# Side-chain swaps in a nanobody against a HAD-IA family hydrolase

The target is a HAD-IA family hydrolase from Streptomycetaceae.

Target sequence: MPTRRIVLFDLYGVLALNQRPEAVRHTWSLCSRAEVAVLSNVPADHADALLAAQPWLHAFDHLALSGKTGIAKPDPAAFHHCTAALRAAPADFLFVDDREENVRAARALGMNGHHFTGPEPLEAAIDNWLPVNAA

Starting nanobody, numbered sequentially along the chain: QVQLQESGGGLVQAGGSLRLSCAASGSIVSTYVMGWYRQAPGKEREFVAAIKPGRPPNYADSVKGRFTISRDNAKNTVYLQMNSLKPEDTAVYYCAVIPRGPDGETYWGQGTQVTVSS

In silico complex, binder last:
């Protein structure tokens, strides 16, 4: 059975802040051989507007927005929603978030975690996560 | 220069089927995330389906099990097979090149009308 390598991104503070979006876009191109998903805390009254305004979000294999699911990080159920939706084990995930509490919560459930501090450490973490021919 | 041309829309009875096509310029379909969106009168444009190279397609919940997105890289064409159509599916359907990041542009076709009569 092929090994699944899923990168699960936080949106705000990782993908959607004003700090080198081109570097994050480049990091996504490195994930072309892996599944990519979003797990984000977004109020219910903003989730539909976000999806309408940001078509690039539909390039992800799954979007878990707390305003749609009713479950927010760091609640373990938010992470379990993602493992159920993608039909994958926690160990198949690299979870990326700028908030350490969310990374700790994911790790406690058996996910791999990366505390986002900037695009270059993220790029290295994703390169290590993906197969050797991920280029 | 990205060019997208949709075809295959029309009038169909509820329960019927249509197949939309989107012919793209260049090698776009084999390289980029391609998608279908729709816009009903008085509503915002909404996501229908996306397909990216090497990955399973994504679908809006409202169309899962009824619609299938596919592609033919040799023809540089994306398709949307729409089965079990409902009046609620009535909309202008747009083909799109979906960017993979917040600073990329979405490129839209001109749209094709789908009308489902009850």
């Amino acid at each position: 059975m092929p090994t699944r390598r899923i990168v699960l991104f936080d949106l705000y503070g990782v993908l959607a802040l004003n700090q080198r979006p081109e570097a994050v876009r480049h990091t996504w191109s490195l994930c072309s051989r892996a599944e990519v998903a979003v797990l984000s805390n977004v109020p219910a009254d903003h989730a539909d507007a976000l999806l309408a305004a940001q078509p690039w979000l539909h390039a992800f294999d799954h979007l878990a927005l707390s305003g749609k699911t009713g479950i927010a990080k760091p609640d373990p159920a938010a992470f379990h929603h993602c493992t159920a939706a993608l039909r994958a084990a926690p160990a198949d995930f690299l979870f990326v978030d700028d908030r350490e509490e969310n990374v700790r919560a994911a790790r406690a459930l058996g996910m791999n975690g990366h505390h986002f501090t900037g695009p270059e450490p993220l790029e290295a973490a994703i390169d290590n996560w993906l197969p050797v021919n991920a280029a | 220069q990205v060019q997208l041309q949709e075809s295959g829309g029309g009038l169909v009875q509820a329960g019927g089927s249509l197949r939309l096509s989107c012919a793209a310029s260049g090698s776009i379909v084999s390289t980029y995330v391609m998608g279908w969106y729709r816009q009903a009168p008085g509503k915002e444009r909404e996501f229908v389906a996306a397909i990216k190279p090497g990955r399973p397609p994504n679908y809006a919940d409202s169309v899962k099990g009824r619609f299938t997105i596919s592609r033919d890289n040799a023809k540089n064409t994306v398709y949307l097979q729409m089965n079990s159509l409902k009046p609620e599916d009535t909309a202008v359907y747009y083909c799109a090149v979906i960017p993979r990041g917040p600073d990329g542009e979405t490129y839209w076709g001109q749209g094709t009308q789908v009308t489902v009569s009850s």

All structures and binding outcomes described here are computed predictions, not measurements.

## Step 1: D103N

Predicted binding is reduced by D103N, so the starting design remains the reference, the best design so far. Asp103 in the binder's CDR3 loop rests against target Pro21 and forms a salt bridge with target Arg25. The variant cannot be placed reliably on the target. Asparagine is similar in size but neutral, which suggests that the charge matters.

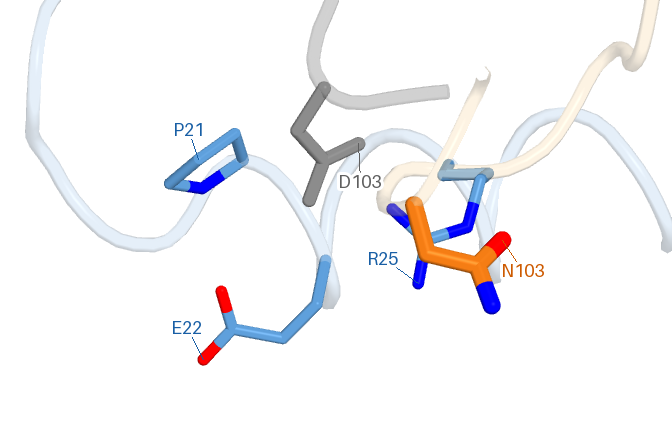
D103N laid onto the reference pose, with the old side chain in gray, the new one in orange and target Pro21, Glu22 and Arg25 in blue. Here and below, any dashes link polar atoms that lie close in one sampled model; a bond that most other predictions lack is treated as absent in the text.

## Step 2: G101L/P102V

The G101L/P102V variant scores below the reference and is dropped. In CDR3, Gly101 only grazes target Trp56, while Pro102 lies against it. No dependable arrangement emerges for the variant. Replacing a flexible glycine and a rigid proline may reshape the loop, but their effects cannot be separated.

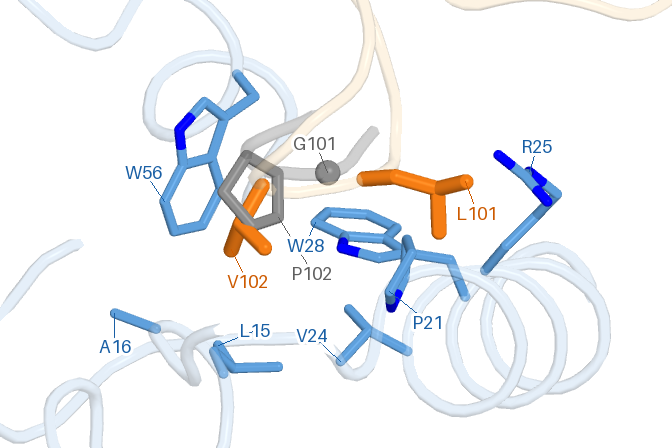
G101L/P102V near target Pro21, Val24, Arg25, Trp28 and Trp56.

## Step 3: N58H/G101T

N58H/G101T is predicted to improve binding and becomes the reference. In CDR2, Asn58 hydrogen-bonds to the backbone of target Phe60, whereas the new histidine only brushes the target's own His58. Binder Thr101 reaches target Trp28, and binder Pro99 gains contact with target Pro55, although framework Tyr37 loses target His58. The added CDR3 packing may outweigh the losses, but neither swap can take sole credit.

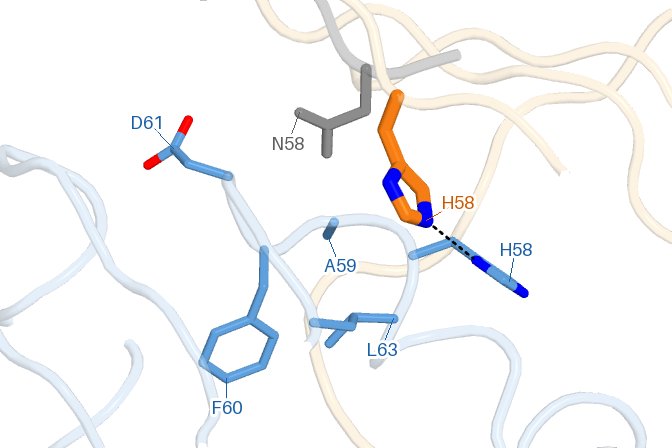
N58H beside target His58, Ala59, Phe60 and Asp61.

## Step 4: R55Y

R55Y is predicted to be strongly damaging and is not kept. Arg55 in CDR2 lies along target Glu35 and Asp61, forming a salt bridge with the latter. With tyrosine, the binder's placement becomes uncertain. This reference appears to depend on the charge pairing, which a neutral ring cannot supply.

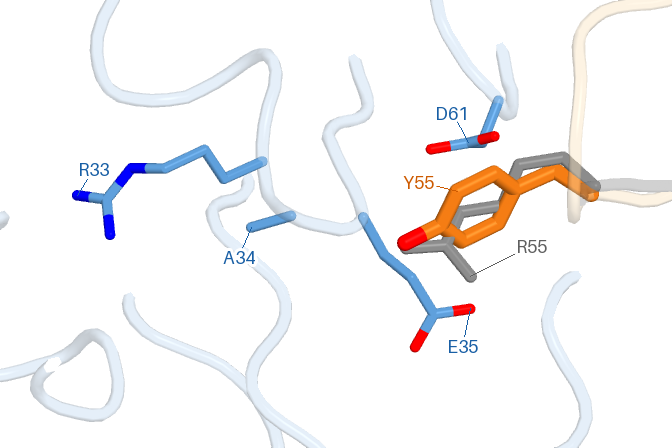
R55Y laid onto the reference pose, near target Arg33, Ala34, Glu35 and Asp61.

## Step 5: R55H/P99S

With R55H/P99S, predicted binding is greatly reduced, and the reference stands. The swaps remove both the arginine that pairs with target Asp61 and the proline that sits against target Pro55 and Trp56. Histidine is shorter than arginine and mostly neutral, and serine offers little nonpolar surface. Either could contribute, and the modelled complex is too uncertain to say more.

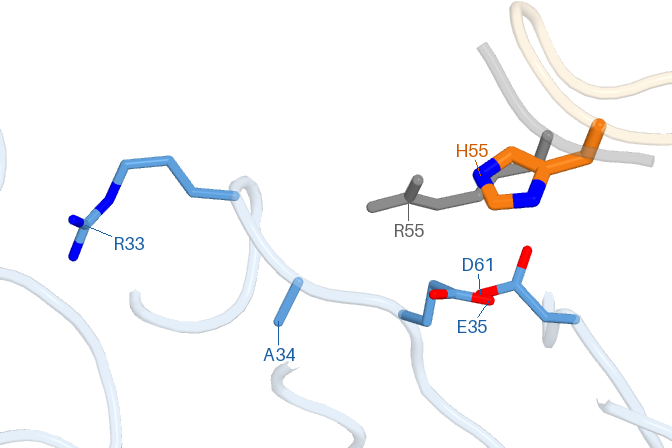
R55H with target Arg33, Ala34, Glu35 and Asp61.

## Step 6: P99V

P99V is predicted to impair binding and is discarded. Valine keeps the proline's contact with target Trp56 but not with Pro55, and the binder shifts. Binder Tyr37 and Lys52 gain hydrogen bonds to the target backbone, while binder Ile98, Thr101 and Pro102 part from target His58, Trp28 and Trp56, respectively. The proline ring may help hold CDR3 in position for this packing.

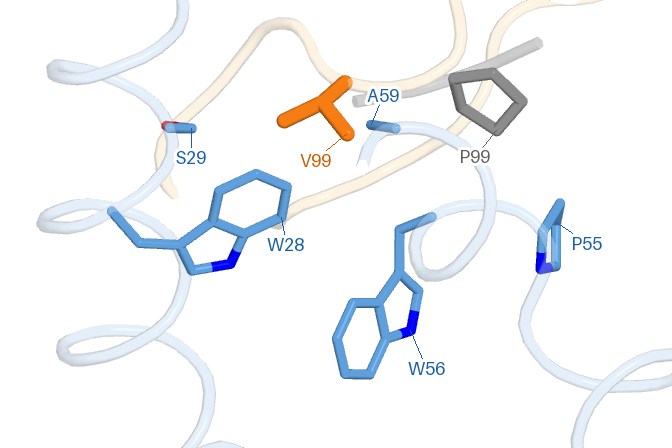
P99V among target Trp28, Pro55, Trp56 and Ala59.

## Step 7: V33Q/H58T

V33Q/H58T scores far below the reference, and neither swap is kept. Val33 in CDR1 makes a nonpolar contact with target Ala59, while binder His58 has only a marginal contact. The variant has no trustworthy docked position. A longer, polar glutamine plausibly fits poorly against alanine, though the threonine may share the blame.

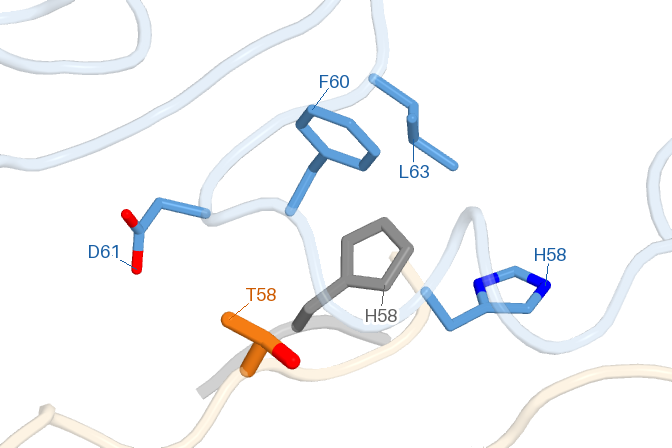
H58T near target His58, Phe60, Asp61 and Leu63.

## Step 8: I98H

Predicted binding is sharply reduced by I98H, which is dropped. Ile98 in CDR3 rests against target His58, and the replacement's contacts cannot be assigned with confidence. A branched aliphatic side chain probably fits this spot better than a flat, polar ring.

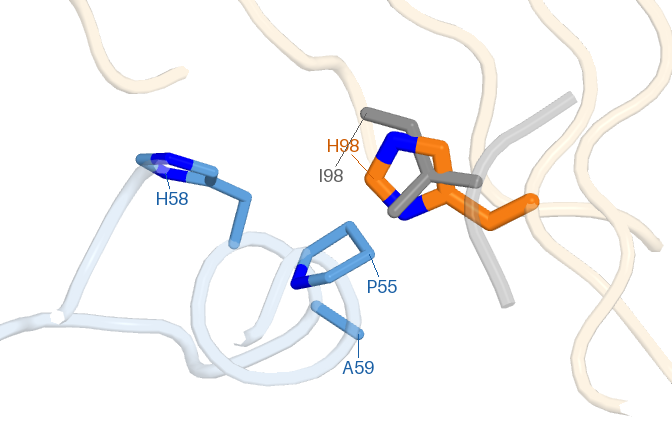
I98H laid onto the reference pose, beside target Pro55, His58 and Ala59.

## Step 9: P99D/P102V

P99D/P102V leaves predicted binding essentially unchanged, so the reference is retained. The binder shifts, and its residue 99 leaves target Pro55 and Trp56 to contact target Trp28 and hydrogen-bond to target Ser32. Binder Val102 gives up the proline's contact with Trp56 and only skims target Arg25. Binder Tyr37 and Lys52 gain hydrogen bonds to the backbone of target Pro55 and Ala34, respectively. The new polar contacts may offset the lost packing.

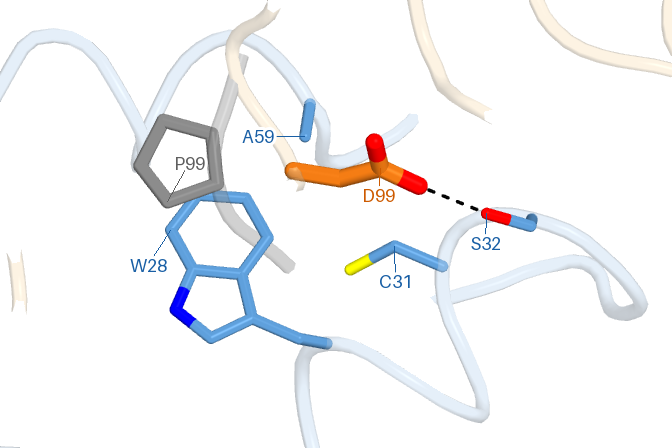
P99D with the old binder laid onto the new pose, near target Trp28, Cys31, Ser32 and Ala59.

## Step 10: Y32N/K52R

Y32N/K52R is predicted to be advantageous, and both swaps enter the reference. Residue 32 in CDR1 has no consistent target contact in either form. In CDR2, Arg52 keeps the lysine's salt bridge with target Asp61, adds a hydrogen bond to the backbone of target Ala34 and leans on target Trp28. Binder Pro102 and Asp103 gain contact with target Pro21, while binder Thr101 loses Trp28.

Arginine's broad guanidinium group can engage several partners at once, making it the likelier contributor, although this step does not isolate it.

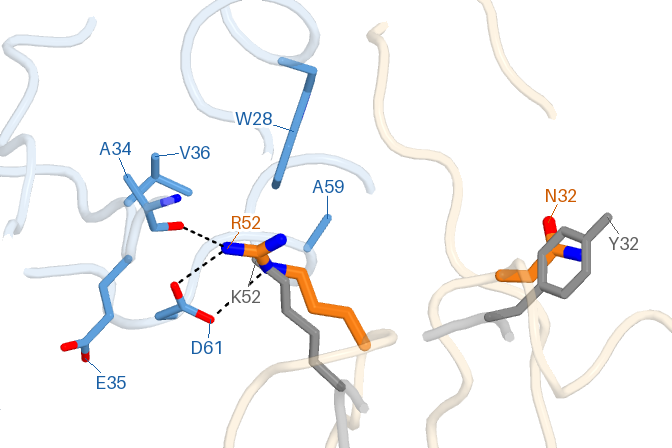
Y32N/K52R with target Trp28, Ala34, Glu35 and Asp61.

## Step 11: R55Y

On the updated reference, R55Y improves predicted binding and is carried forward. Binder Arg55 forms salt bridges with target Glu35 and Asp61. Tyrosine instead lies against target Ala34 and Glu35 and hydrogen-bonds to the backbone of target Ser32 and Ala34. Binder Ile98 also gains contact with target Ala59.

The same swap is strongly damaging in step 4, and the two backgrounds differ only by Y32N/K52R. One reading is that binder Arg52 secures this region well enough to free position 55 from pairing with the target's acids.

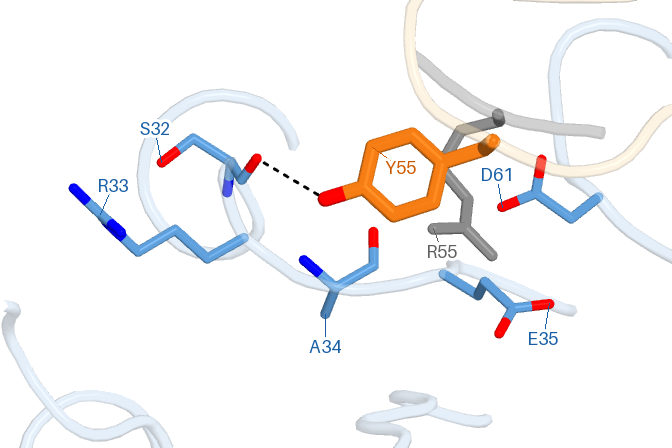
R55Y beside target Ser32, Arg33, Ala34, Glu35 and Asp61.

## Step 12: H58N/R100G

H58N/R100G is predicted to impair binding severely and is rejected. In the current reference, binder His58 hydrogen-bonds to the backbone of target His58 and Phe60 and touches target Asp61. Binder Arg100 lies against target Trp28 and hydrogen-bonds to it through its own backbone. The variant yields no reliable complex. Glycine removes a side chain and may loosen CDR3, but the loss of histidine could also count.

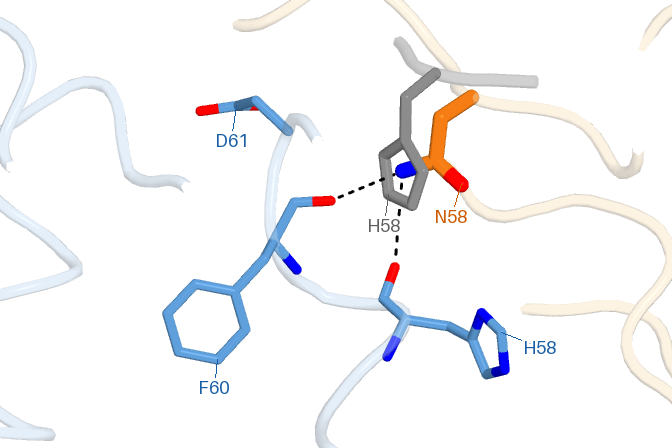
H58N near target His58, Phe60 and Asp61.

## Step 13: Y55W/T101S

Y55W/T101S scores below the reference and is set aside. Binder Trp55 covers target Arg33, Ala34 and Glu35 but lacks the tyrosine's hydrogen bonds to the backbone. Binder Ser101 keeps the threonine's contact with target Val24 but not with Arg25, and binder Pro99 loses target Pro55. The missing tyrosine hydroxyl and threonine methyl group are both plausible causes.

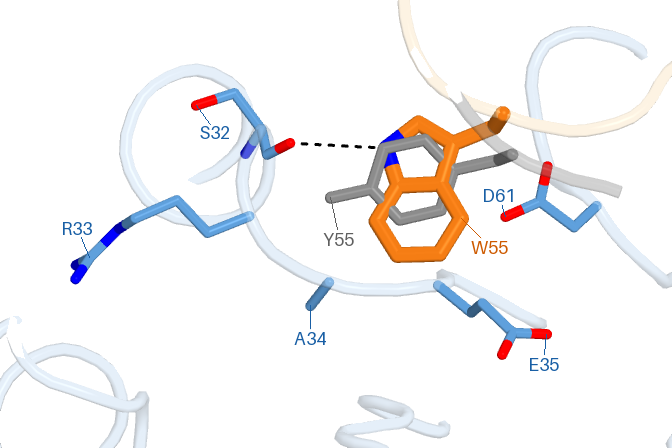
Y55W with target Ser32, Arg33, Ala34 and Glu35.

## Step 14: A50Q/D103W

Predicted binding is much reduced with A50Q/D103W, so the reference stays. In CDR2, Ala50 scarcely reaches target His58, whereas glutamine hydrogen-bonds to the backbone of target His58 and Phe60. Binder Trp103 spreads over target Val24, Arg25 and Trp28 but forfeits the salt bridge to Arg25. The binder shifts, its Arg52 leaves target Trp28, and its Tyr55 and His58 lose hydrogen bonds to target Ser32 and His58, respectively. The new contacts apparently fail to replace the old ones, and a cost from losing the aspartate would agree with step 1.

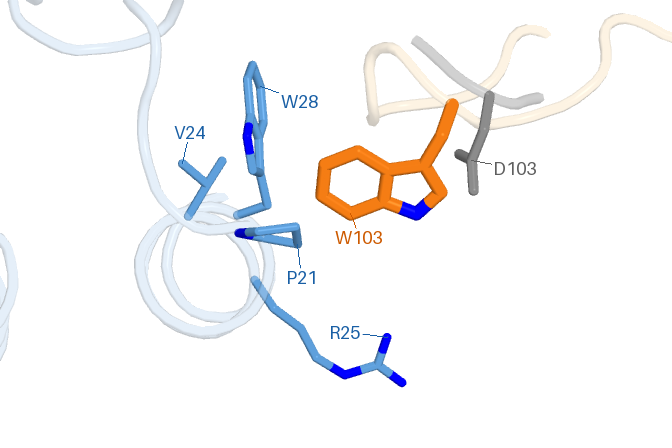
D103W among target Pro21, Val24, Arg25 and Trp28.

## Step 15: R52K

The reversion R52K scores far below the reference, and arginine is kept. Lysine still pairs with target Asp61 and hydrogen-bonds to the backbone of target Ala34, and now Cys31, but it loses target Trp28. Binder Tyr55 trades its bond to target Ser32 for one to Arg33, while binder Ile98 and Pro99 lose target His58 and Pro55, respectively.

This single swap shows that positive charge alone is insufficient in this background. It also supports the inference that binder Tyr55 depends on Arg52.

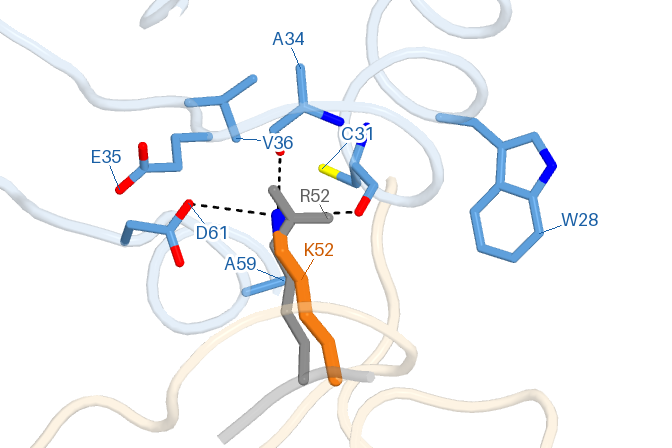
R52K near target Trp28, Cys31, Ala34 and Asp61.

## Step 16: P102M

P102M is predicted to be highly damaging and is not adopted. Binder Pro102 sits against target Val24 and Trp56; methionine keeps Trp56 but reaches target Ala16 in place of Val24. Binder Arg52, Tyr55 and Pro99 lose their respective contacts with target Trp28, Ser32 and Pro55. A long, flexible side chain here seems to disturb the fit well beyond its own site.

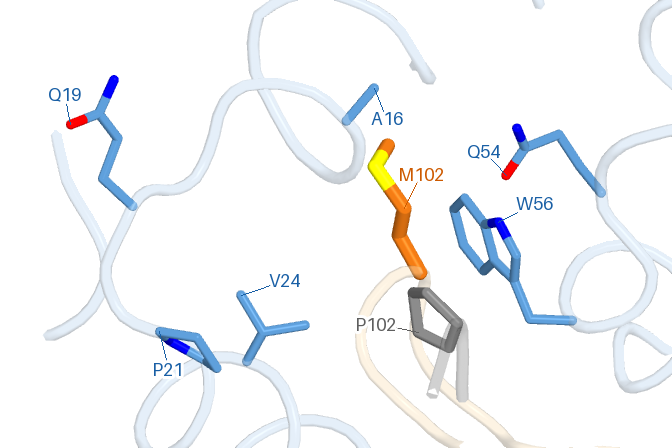
P102M with target Ala16, Pro21, Val24 and Trp56.

## Final design: Y32N/K52R/R55Y/N58H/G101T

The best design is the reference established in step 11. Its predicted binding is greatly improved over the start, and its interface is modelled with confidence.

Final sequence: QVQLQESGGGLVQAGGSLRLSCAASGSIVSTNVMGWYRQAPGKEREFVAAIRPGYPPHYADSVKGRFTISRDNAKNTVYLQMNSLKPEDTAVYYCAVIPRTPDGETYWGQGTQVTVSS

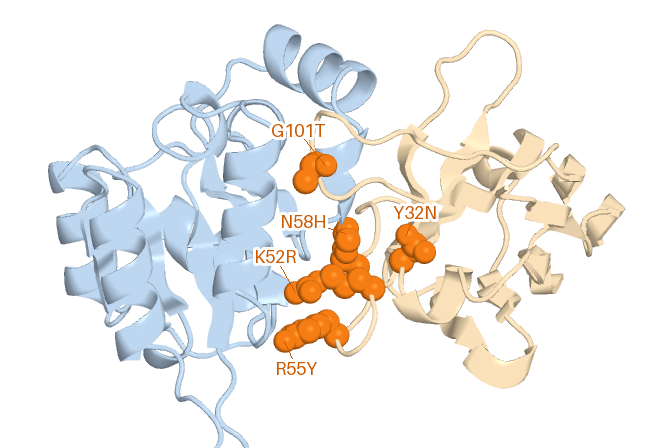
The whole final complex, with the target in pale blue, the binder in pale orange and the side chains that differ from the start as orange spheres.

## What the predictions favor

In CDR2, the predictions favor arginine at position 52, where it links target Trp28, Ala34 and Asp61. With that arginine present, position 55 does best with tyrosine, which combines ring packing with hydrogen bonds to the target backbone; in the earlier Lys52 background, arginine is preferred at 55. Binder His58 adds further bonds to the target backbone, although its contribution is never isolated.

In CDR3, they favor compact nonpolar side chains at Ile98, Pro99 and Pro102, which together cover target Val24, Pro55, Trp56, His58 and Ala59, and a negative charge at 103 opposite target Arg25. Binder Arg100 and Thr101 line the target helix bearing Val24, Arg25 and Trp28. Binder Val33 meets target Ala59, and framework Tyr37 and Phe47 meet target His58. None of these last five binder positions is tested alone.

The predictions argue against neutralizing binder Asp103, returning Arg52 to lysine, placing histidine at 98 or putting methionine at 102. No replacement of either CDR3 proline improves predicted binding, although P99D/P102V is tolerated. Larger side chains that gain local contacts while displacing those of Arg52 and Tyr55 are also disfavored.